User: How does a small helical protein hold onto a surface where charged side chains lie among nonpolar ones? It has to cover the greasy parts without stranding a charge away from water. My target is the VHS domain of LAS seventeen-binding protein 5 from Saccharomyces cerevisiae, and my design is a 94-residue minibinder.

Target sequence: TIFRIVSSRDYTLEVELAPLIQLIKADHNDYNYTVNQEEAARALRKKIKYGNRLQQSRTLDLLDLFISQGVKFTVMYNDDKLLQRLRGMATNSENSGSGEKYEPRIIKKCAAYAISWLNYITQNNLENARAYSGLYQLGQTVKQRYS

Starting binder: SSEEREYTIRYIDNMVKFIELERRLTNLIYSAKASGKITKEEQRELFAIKQEISDVVNNMDIDVLSSAEVDQTFEDALDALSSLIRILEALLAQ

The two are predicted to dock like this:
């Protein structure tokens, strides 16, 4: 996932995801940790809503990187608008911010990520952890949609 | 249609497998860099991952892939896995 992101030549995506990069590098004693997560969630959902297919794909890859590394971004992972955008894309129930349908390949990729996050939560006994409650519900909804 | 639904379900399931395999490879790279070596246990895991990738590819419906446009998302996933494997193999050679 990191190699897909770092090999990208899309300078605009990297600049617009700067708050997420700062979270990776931040001193964990930073009192503004909640605000940074809110800004990161906003950046992610804007790219899901308005990005092109490549930007949407890289945004999903970045979110997966955080989750798969076990970082407990409780505020980011439980941002209602981010979760709604992910669900709407993965279940093919919402259009992008331009009003156009998401490309079928990105819908399936989003669905696969949502299910993989559910598997991660289950395999690591994180079902009751507050940080993962939104992702757990998202994964269940998406898995049921494709069952 | 029923065929389209079943194709989509299998597609997503295979993508989930690829995502999880990428995660395992990424963890191997981090572990190898942290320790400065690739242990025998890590080499066995790499071999297992390579076998599992082969199993996923062999179990995919080749006629669907061959009779339809090559799905760029699957090709991108396979390219990412291959790139991670090359990094690990280069570390083994050093």
């Amino acid at each position: 996932t990191i190699f897909r992101i770092v090999s990208s030549r899309d300078y605009t995506l990297e600049v617009e995801l700067a708050p997420l990069i700062q979270l990776i590098k931040a001193d964990h004693n930073d009192y503004n940790y909640t605000v940074n997560q809110e800004e990161a969630a906003r950046a992610l959902r804007k790219k899901i809503k308005y990005g092109n297919r490549l930007q949407q794909s890289r945004t999903l890859d970045l979110l997966d990187l955080f989750i798969s590394q076990g970082v407990k971004f409780t505020v980011m992972y439980n941002d209602d608008k981010l979760l709604q955008r992910l669900r709407g894309m993965a279940t093919n129930s919402e259009n992008s911010g331009s009003g156009e349908k998401y490309e079928p390949r990105i819908i399936k990729k989003c669905a696969a990520y949502a299910i993989s996050w559910l598997n991660y939560i289950t395999q690591n006994n994180l079902e009751n952890a507050r940080a993962y409650s939104g992702l757990y519900q998202l994964g269940q909804t998406v898995k049921q949609r494709y069952s | 249609s029923s065929e389209e639904r079943e194709y989509t379900i299998r597609y997503i399931d295979n993508m989930v497998k690829f995502i999880e395999l990428e995660r395992r490879l990424t963890n191997l790279i981090y572990s190898a860099k942290a320790s400065g070596k690739i242990t025998k246990e890590e080499q066995r895991e790499l071999f297992a991952i390579k076998q599992e990738i082969s199993d996923v590819v062999n179990n995919m419906d080749i006629d669907v892939l061959s009779s339809a446009e090559v799905d760029q998302t699957f090709e991108d996933a396979l390219d990412a896995l291959s790139s991670l494997i090359r990094i690990l193999e280069a570390l083994l050679a050093q």

Advisor: It needs to match both shape and charge. The structures and binding outcomes here all come from computation, with nothing measured. Each trial compares a mutation with the baseline, meaning the best design so far.

User: What is the net effect on binding of changing binder arginine 23 to isoleucine?

Advisor: A large predicted loss. Arg23, in the binder's first helix, forms a salt bridge with target Asp64 and rests against target Ser68. Isoleucine cannot pair charges, which may matter in this starting design. The mutant cannot be placed reliably on the target, so its contacts are unknown. Arginine stays.

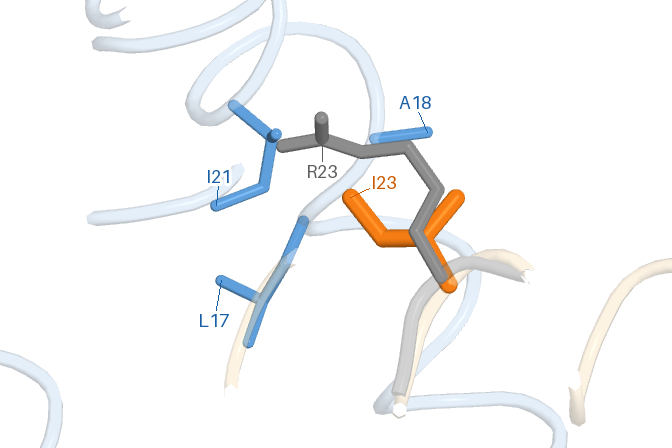
Arginine 23 to isoleucine, with the old binder overlaid on the new pose: old side chain gray, new one orange, and target Leu17, Ala18 and Ile21 blue. Only one of the repeated predictions is pictured each time, with dashes for its possible hydrogen bonds; the description keeps to bonds found in a majority of the models.

User: Assess whether valine 16 to alanine damages binding.

Advisor: It does; predicted binding suffers badly. Binder Val16, also in the first helix, sits against target Ala112, Ile115 and Ser116. Alanine reaches the same residues, but binder Ile12 loses target Ala112, and binder Thr8 loses target Tyr146. A lone methyl probably fills the space too poorly to support the neighboring packing, so valine remains.

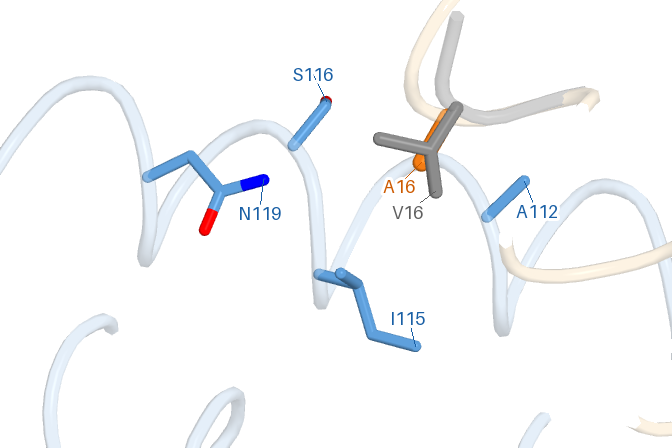
Valine 16 to alanine, with target Ala112, Ile115, Ser116 and Asn119.

User: Does arginine 5 to tyrosine help or hurt?

Advisor: Neither, by prediction. Early in the first helix, binder Arg5 hydrogen-bonds to the backbone of target Arg145 and Ser147, bringing two positive arginines close together. Tyrosine keeps the Ser147 bond, leans on that residue and removes the like-charge pairing. Relieving the repulsion this way seems insufficient, and the baseline stands.

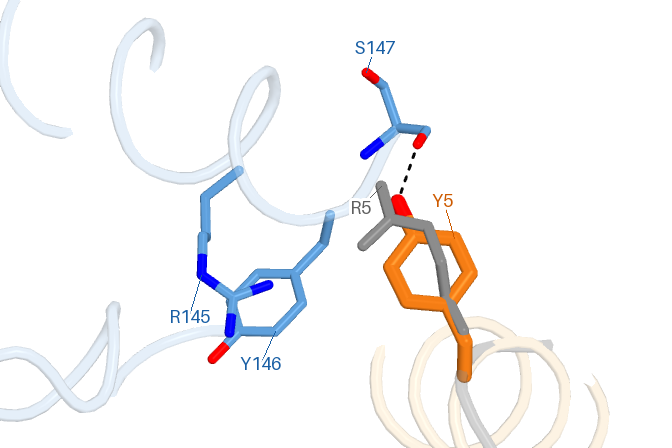
Arginine 5 to tyrosine, with target Arg145, Tyr146 and Ser147.

User: Does isoleucine 12 to tryptophan strengthen the binder's hold?

Advisor: No, modelled binding gets much weaker. Ile12 of the binder's first helix nestles among target Lys108, Ala111, Ala112 and Tyr146. With tryptophan, no dependable bound arrangement emerges. Its double ring is probably too large for so enclosed a spot, and isoleucine is retained.

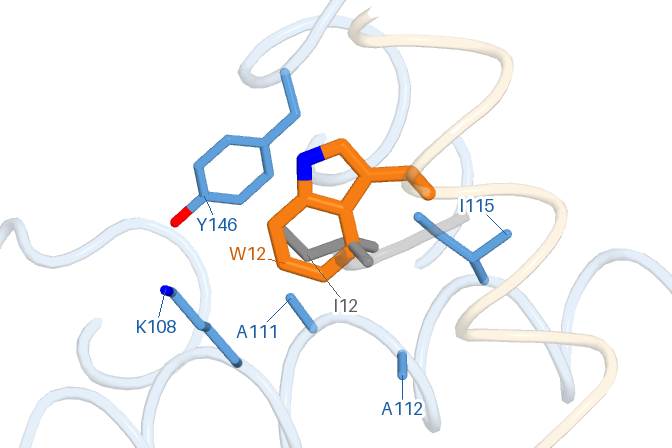
Isoleucine 12 to tryptophan, with target Lys108, Ala111, Ala112, Ile115 and Tyr146.

User: Pick the word for binding after methionine 15 to glutamate: stronger or weaker?

Advisor: Neither; the predictions are about equal. From the first helix, binder Met15 only grazes target Lys109 and Ala112. Glutamate brushes Ala112 and makes no salt bridge with the lysine. Neither side chain appears to contribute much, so the baseline is unchanged.

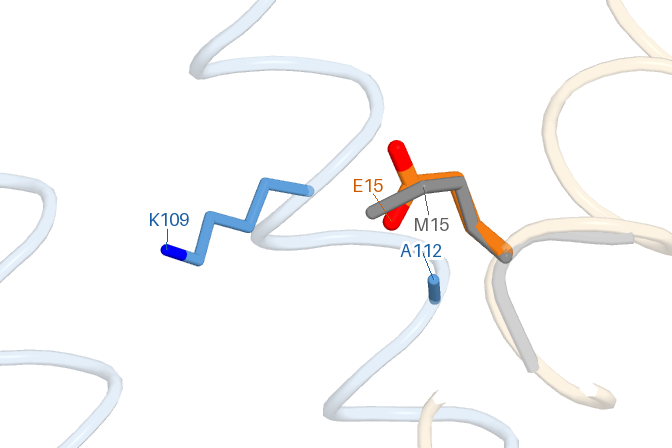
Methionine 15 to glutamate, with target Lys109 and Ala112.

User: Would swapping the baseline for the aspartate 79 to asparagine variant improve our design?

Advisor: No, it is predicted to be a lateral change and is set aside. Neither residue makes lasting contact with the target from this position in the binder's third helix. Elsewhere, binder Asn27 gains a hydrogen bond to target Gln69 while binder Glu22 loses its salt bridge to target Arg4, changes that may offset each other.

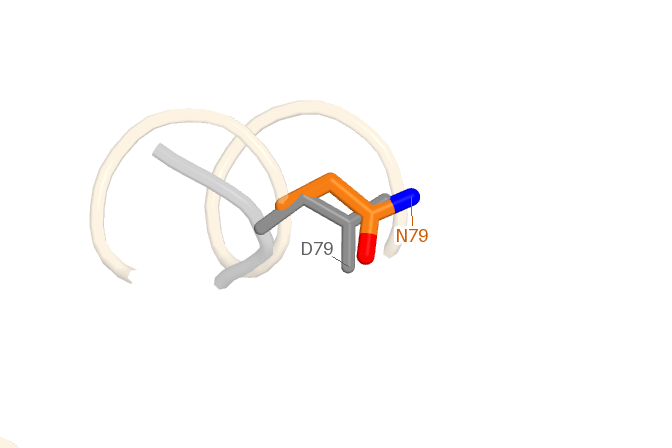
Aspartate 79 to asparagine, with no target residue near enough to draw.

User: What is the net effect of methionine 15 to tyrosine?

Advisor: A gain in predicted binding, making this the new baseline. Where methionine only skims target Lys109 and Ala112, tyrosine settles against both. Its broad, rigid ring plausibly covers the lysine's hydrocarbon stem and the alanine's methyl better than a flexible chain does.

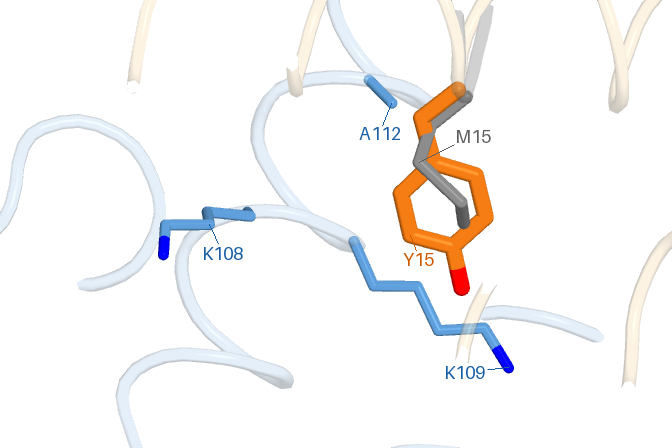
Methionine 15 to tyrosine, with target Lys108, Lys109 and Ala112.

User: Assess whether tyrosine 15 to leucine damages binding.

Advisor: It doesn't; computed binding is stable. Leucine keeps the contact with target Ala112 and trades target Lys109 for Lys108. This suggests that nonpolar packing matters more here than an aromatic ring or hydroxyl. With no gain from leucine, binder Tyr15 stays.

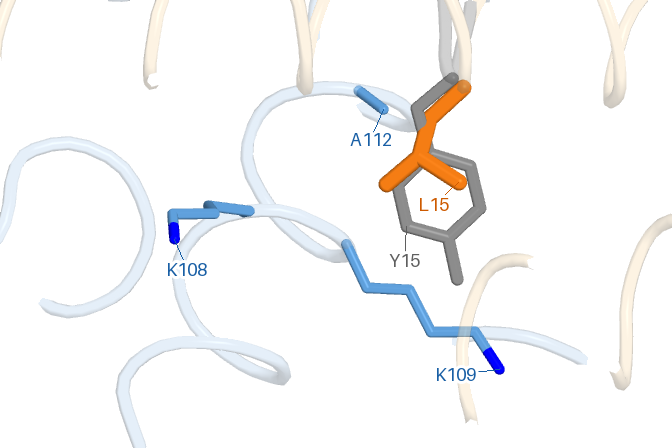
Tyrosine 15 to leucine, with target Lys108, Lys109 and Ala112.

User: Does glutamate 69 to tyrosine help or hurt?

Advisor: It hurts predicted binding. Glu69, in the binder's third helix, lies against target Arg105, whereas tyrosine finds no consistent partner. A negative side chain may suit that positive neighbor even without a salt bridge. Binder Arg5 also loses its hydrogen bond to the backbone of target Arg145. Glutamate is kept.

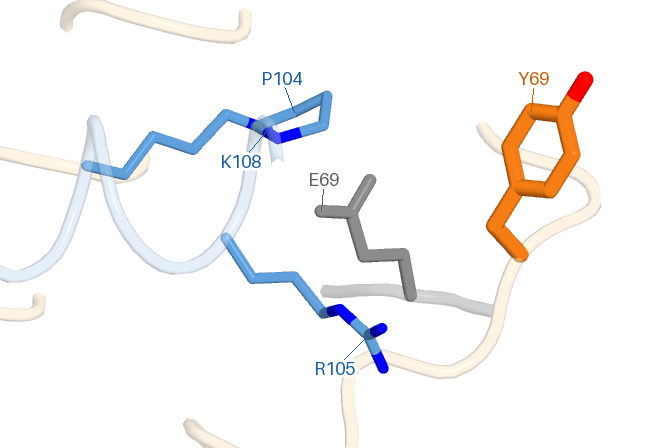
Glutamate 69 to tyrosine, with target Pro104, Arg105 and Lys108.

User: Does valine 16 to tryptophan strengthen the hold on the target?

Advisor: No, binding is expected to be far weaker, so valine stays. It fits against target Ala112, Ile115 and Ser116, while the tryptophan variant yields no trustworthy placement. The bulky indole may keep the helices from meeting, though there are no reliable contacts to confirm that.

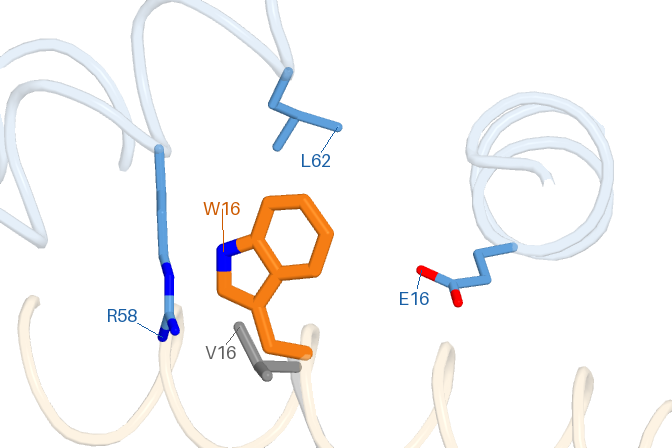
Valine 16 to tryptophan, with the old binder overlaid on the new pose and target Glu16, Arg58 and Leu62 drawn.

User: Stronger or weaker: which describes binding after glutamate 75 to glutamine?

Advisor: Slightly stronger in the prediction, so Gln75 joins Tyr15 in the baseline. The mutation removes a negative charge from the binder's third helix, but neither side chain steadily touches the target. Binder Glu22 even loses its bonds to target Thr1 and Arg4. The contacts do not explain this small gain.

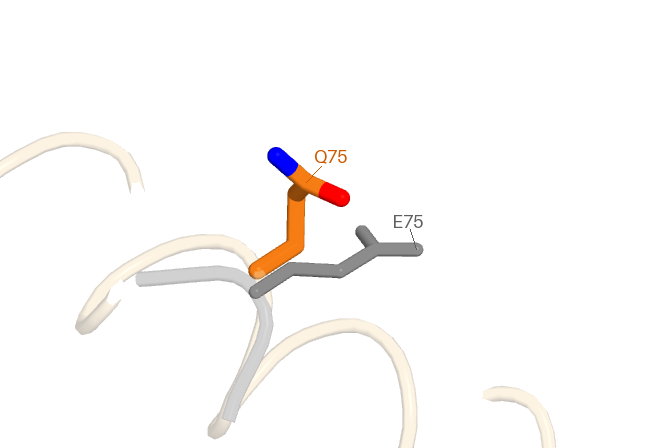
Glutamate 75 to glutamine, with no target residue near enough to draw.

User: Would replacing the baseline with the arginine 5 to glutamate variant be an improvement?

Advisor: Yes, a large predicted improvement, and Glu5 is carried forward. Binder Arg5 puts a positive charge beside target Arg145, whereas glutamate forms a salt bridge with it, giving up the hydrogen bond to target Ser147. The binder also repositions, and its Asn27 and Tyr30 gain hydrogen bonds to target Gln69 and the backbone of target Glu14, respectively. Since neutral tyrosine makes no difference on an earlier baseline, the benefit probably comes from attraction and the new pose, beyond simple relief of repulsion.

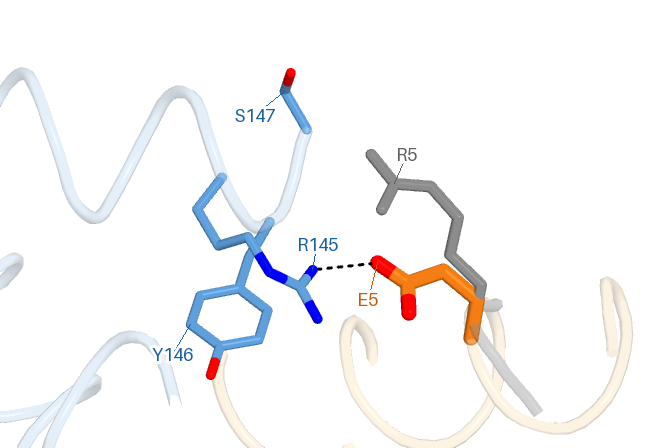
Arginine 5 to glutamate, with target Arg145, Tyr146 and Ser147.

User: What is the net effect of valine 16 to phenylalanine on this baseline?

Advisor: No net effect is predicted, and valine remains. Valine now touches target Ala112 and Ile115; phenylalanine keeps Ile115, leaves Ala112 and reaches target Ser116 and Asn119. A single ring can apparently find room further along the target helix. The baseline has changed since the tryptophan trial, so size may not be the only difference.

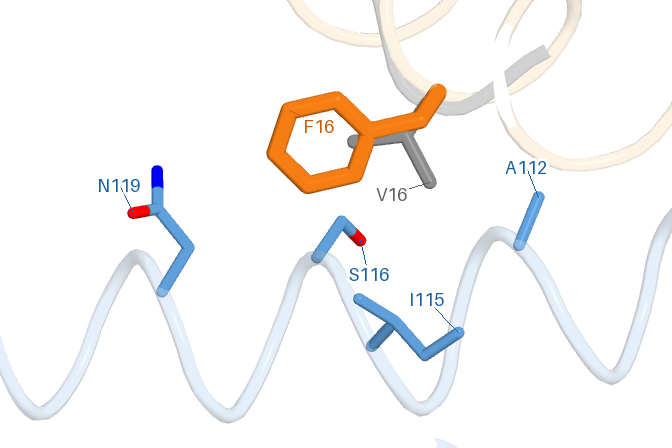
Valine 16 to phenylalanine, with target Ala112, Ile115, Ser116 and Asn119.

User: Assess whether arginine 23 to isoleucine damages binding on the present baseline.

Advisor: It doesn't; modelled binding holds steady. Isoleucine keeps the contact with target Ser68 but gives up the salt bridge to target Asp64 and the hydrogen bond to target Ser116. The same mutation is very costly in the starting design, so the interactions acquired since then probably make this position less critical. Nothing is gained, and binder Arg23 stays.

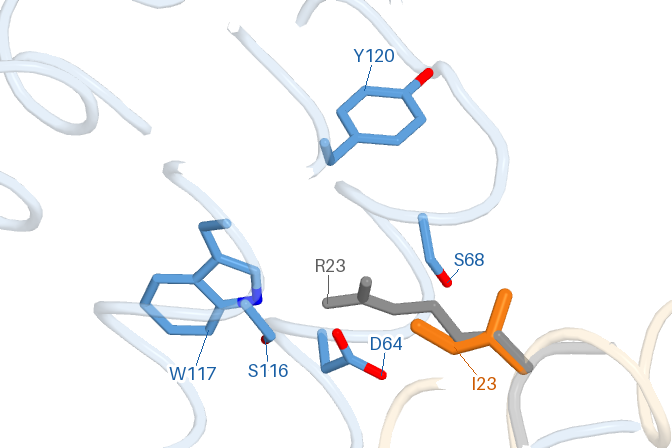
Arginine 23 to isoleucine, with target Asp64, Ser68, Ser116, Trp117 and Tyr120.

User: Does asparagine 58 to lysine help or hurt?

Advisor: It hurts greatly in the prediction, so asparagine is retained. Asn58, in the binder's second helix, hydrogen-bonds through its backbone to target Arg53. Lysine has no stable contact, the pose shifts, and binder Asn27 and Tyr30 lose their hydrogen bonds to the target. Lysine has the same backbone atoms, so the likely trouble is its long, positive side chain approaching an arginine.

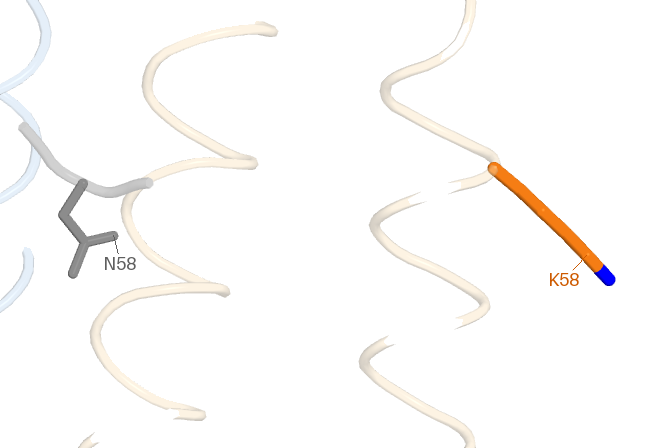
Asparagine 58 to lysine, with the old binder overlaid on the new pose and no target residue near enough to draw.

User: Does tyrosine 15 to methionine strengthen the binder's grip?

Advisor: No, predicted binding gets much weaker, and tyrosine stays. Binder Tyr15 now lies across target Lys108, Lys109 and Ala112, while methionine only brushes Ala112. The binder moves, again losing the hydrogen bonds from its Asn27 and Tyr30. Firm packing here seems to help hold distant parts of the interface in place.

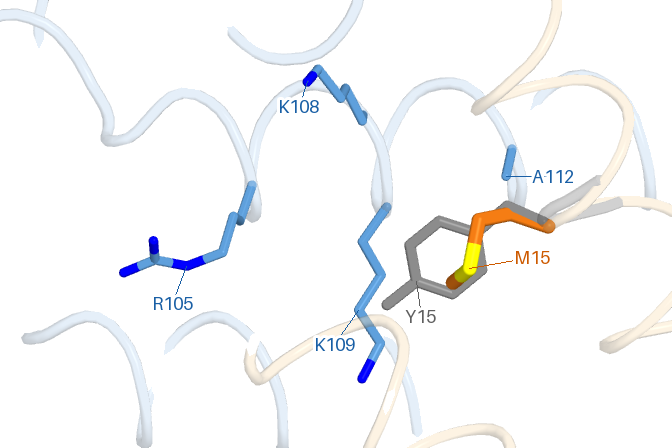
Tyrosine 15 to methionine, with target Arg105, Lys108, Lys109 and Ala112.

User: Which design comes out best overall?

Advisor: The one combining methionine 15 to tyrosine, glutamate 75 to glutamine and arginine 5 to glutamate. It is predicted to bind far better than the start, and its interface is modelled with confidence.

Final binder: SSEEEEYTIRYIDNYVKFIELERRLTNLIYSAKASGKITKEEQRELFAIKQEISDVVNNMDIDVLSSAEVDQTFQDALDALSSLIRILEALLAQ

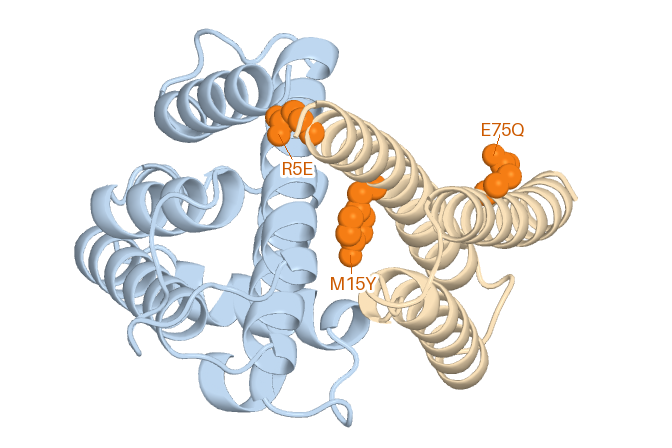
The whole final complex, with the target pale blue, the binder pale orange, and the mutated side chains Glu5, Tyr15 and Gln75 as orange spheres.

User: What does this target want from a binder?

Advisor: The predictions favor a first helix that lays nonpolar side chains around target Ala112 and the neighboring lysine stems. That means isoleucine at binder position 12, tyrosine or leucine at 15, and valine or phenylalanine at 16, flanked by binder Ile9 on target Tyr146 and binder Ile19 on target Tyr113. They also favor negative charge near the target's arginines, above all binder Glu5 facing Arg145, and probably binder Glu69 near Arg105.

The second helix adds modelled salt bridges from binder Lys50 and Asp55 to target Glu14 and Arg9, although no trial mutates them. Binder Arg23 pairs with target Asp64, but its importance depends on the rest of the interface.

The predictions argue against tryptophan at binder position 12 or 16, alanine at 16, a loosely fitting methionine or glutamate at 15, and lysine at 58. They favor side chains that fill the available space without crowding it, with complementary charges around that packing.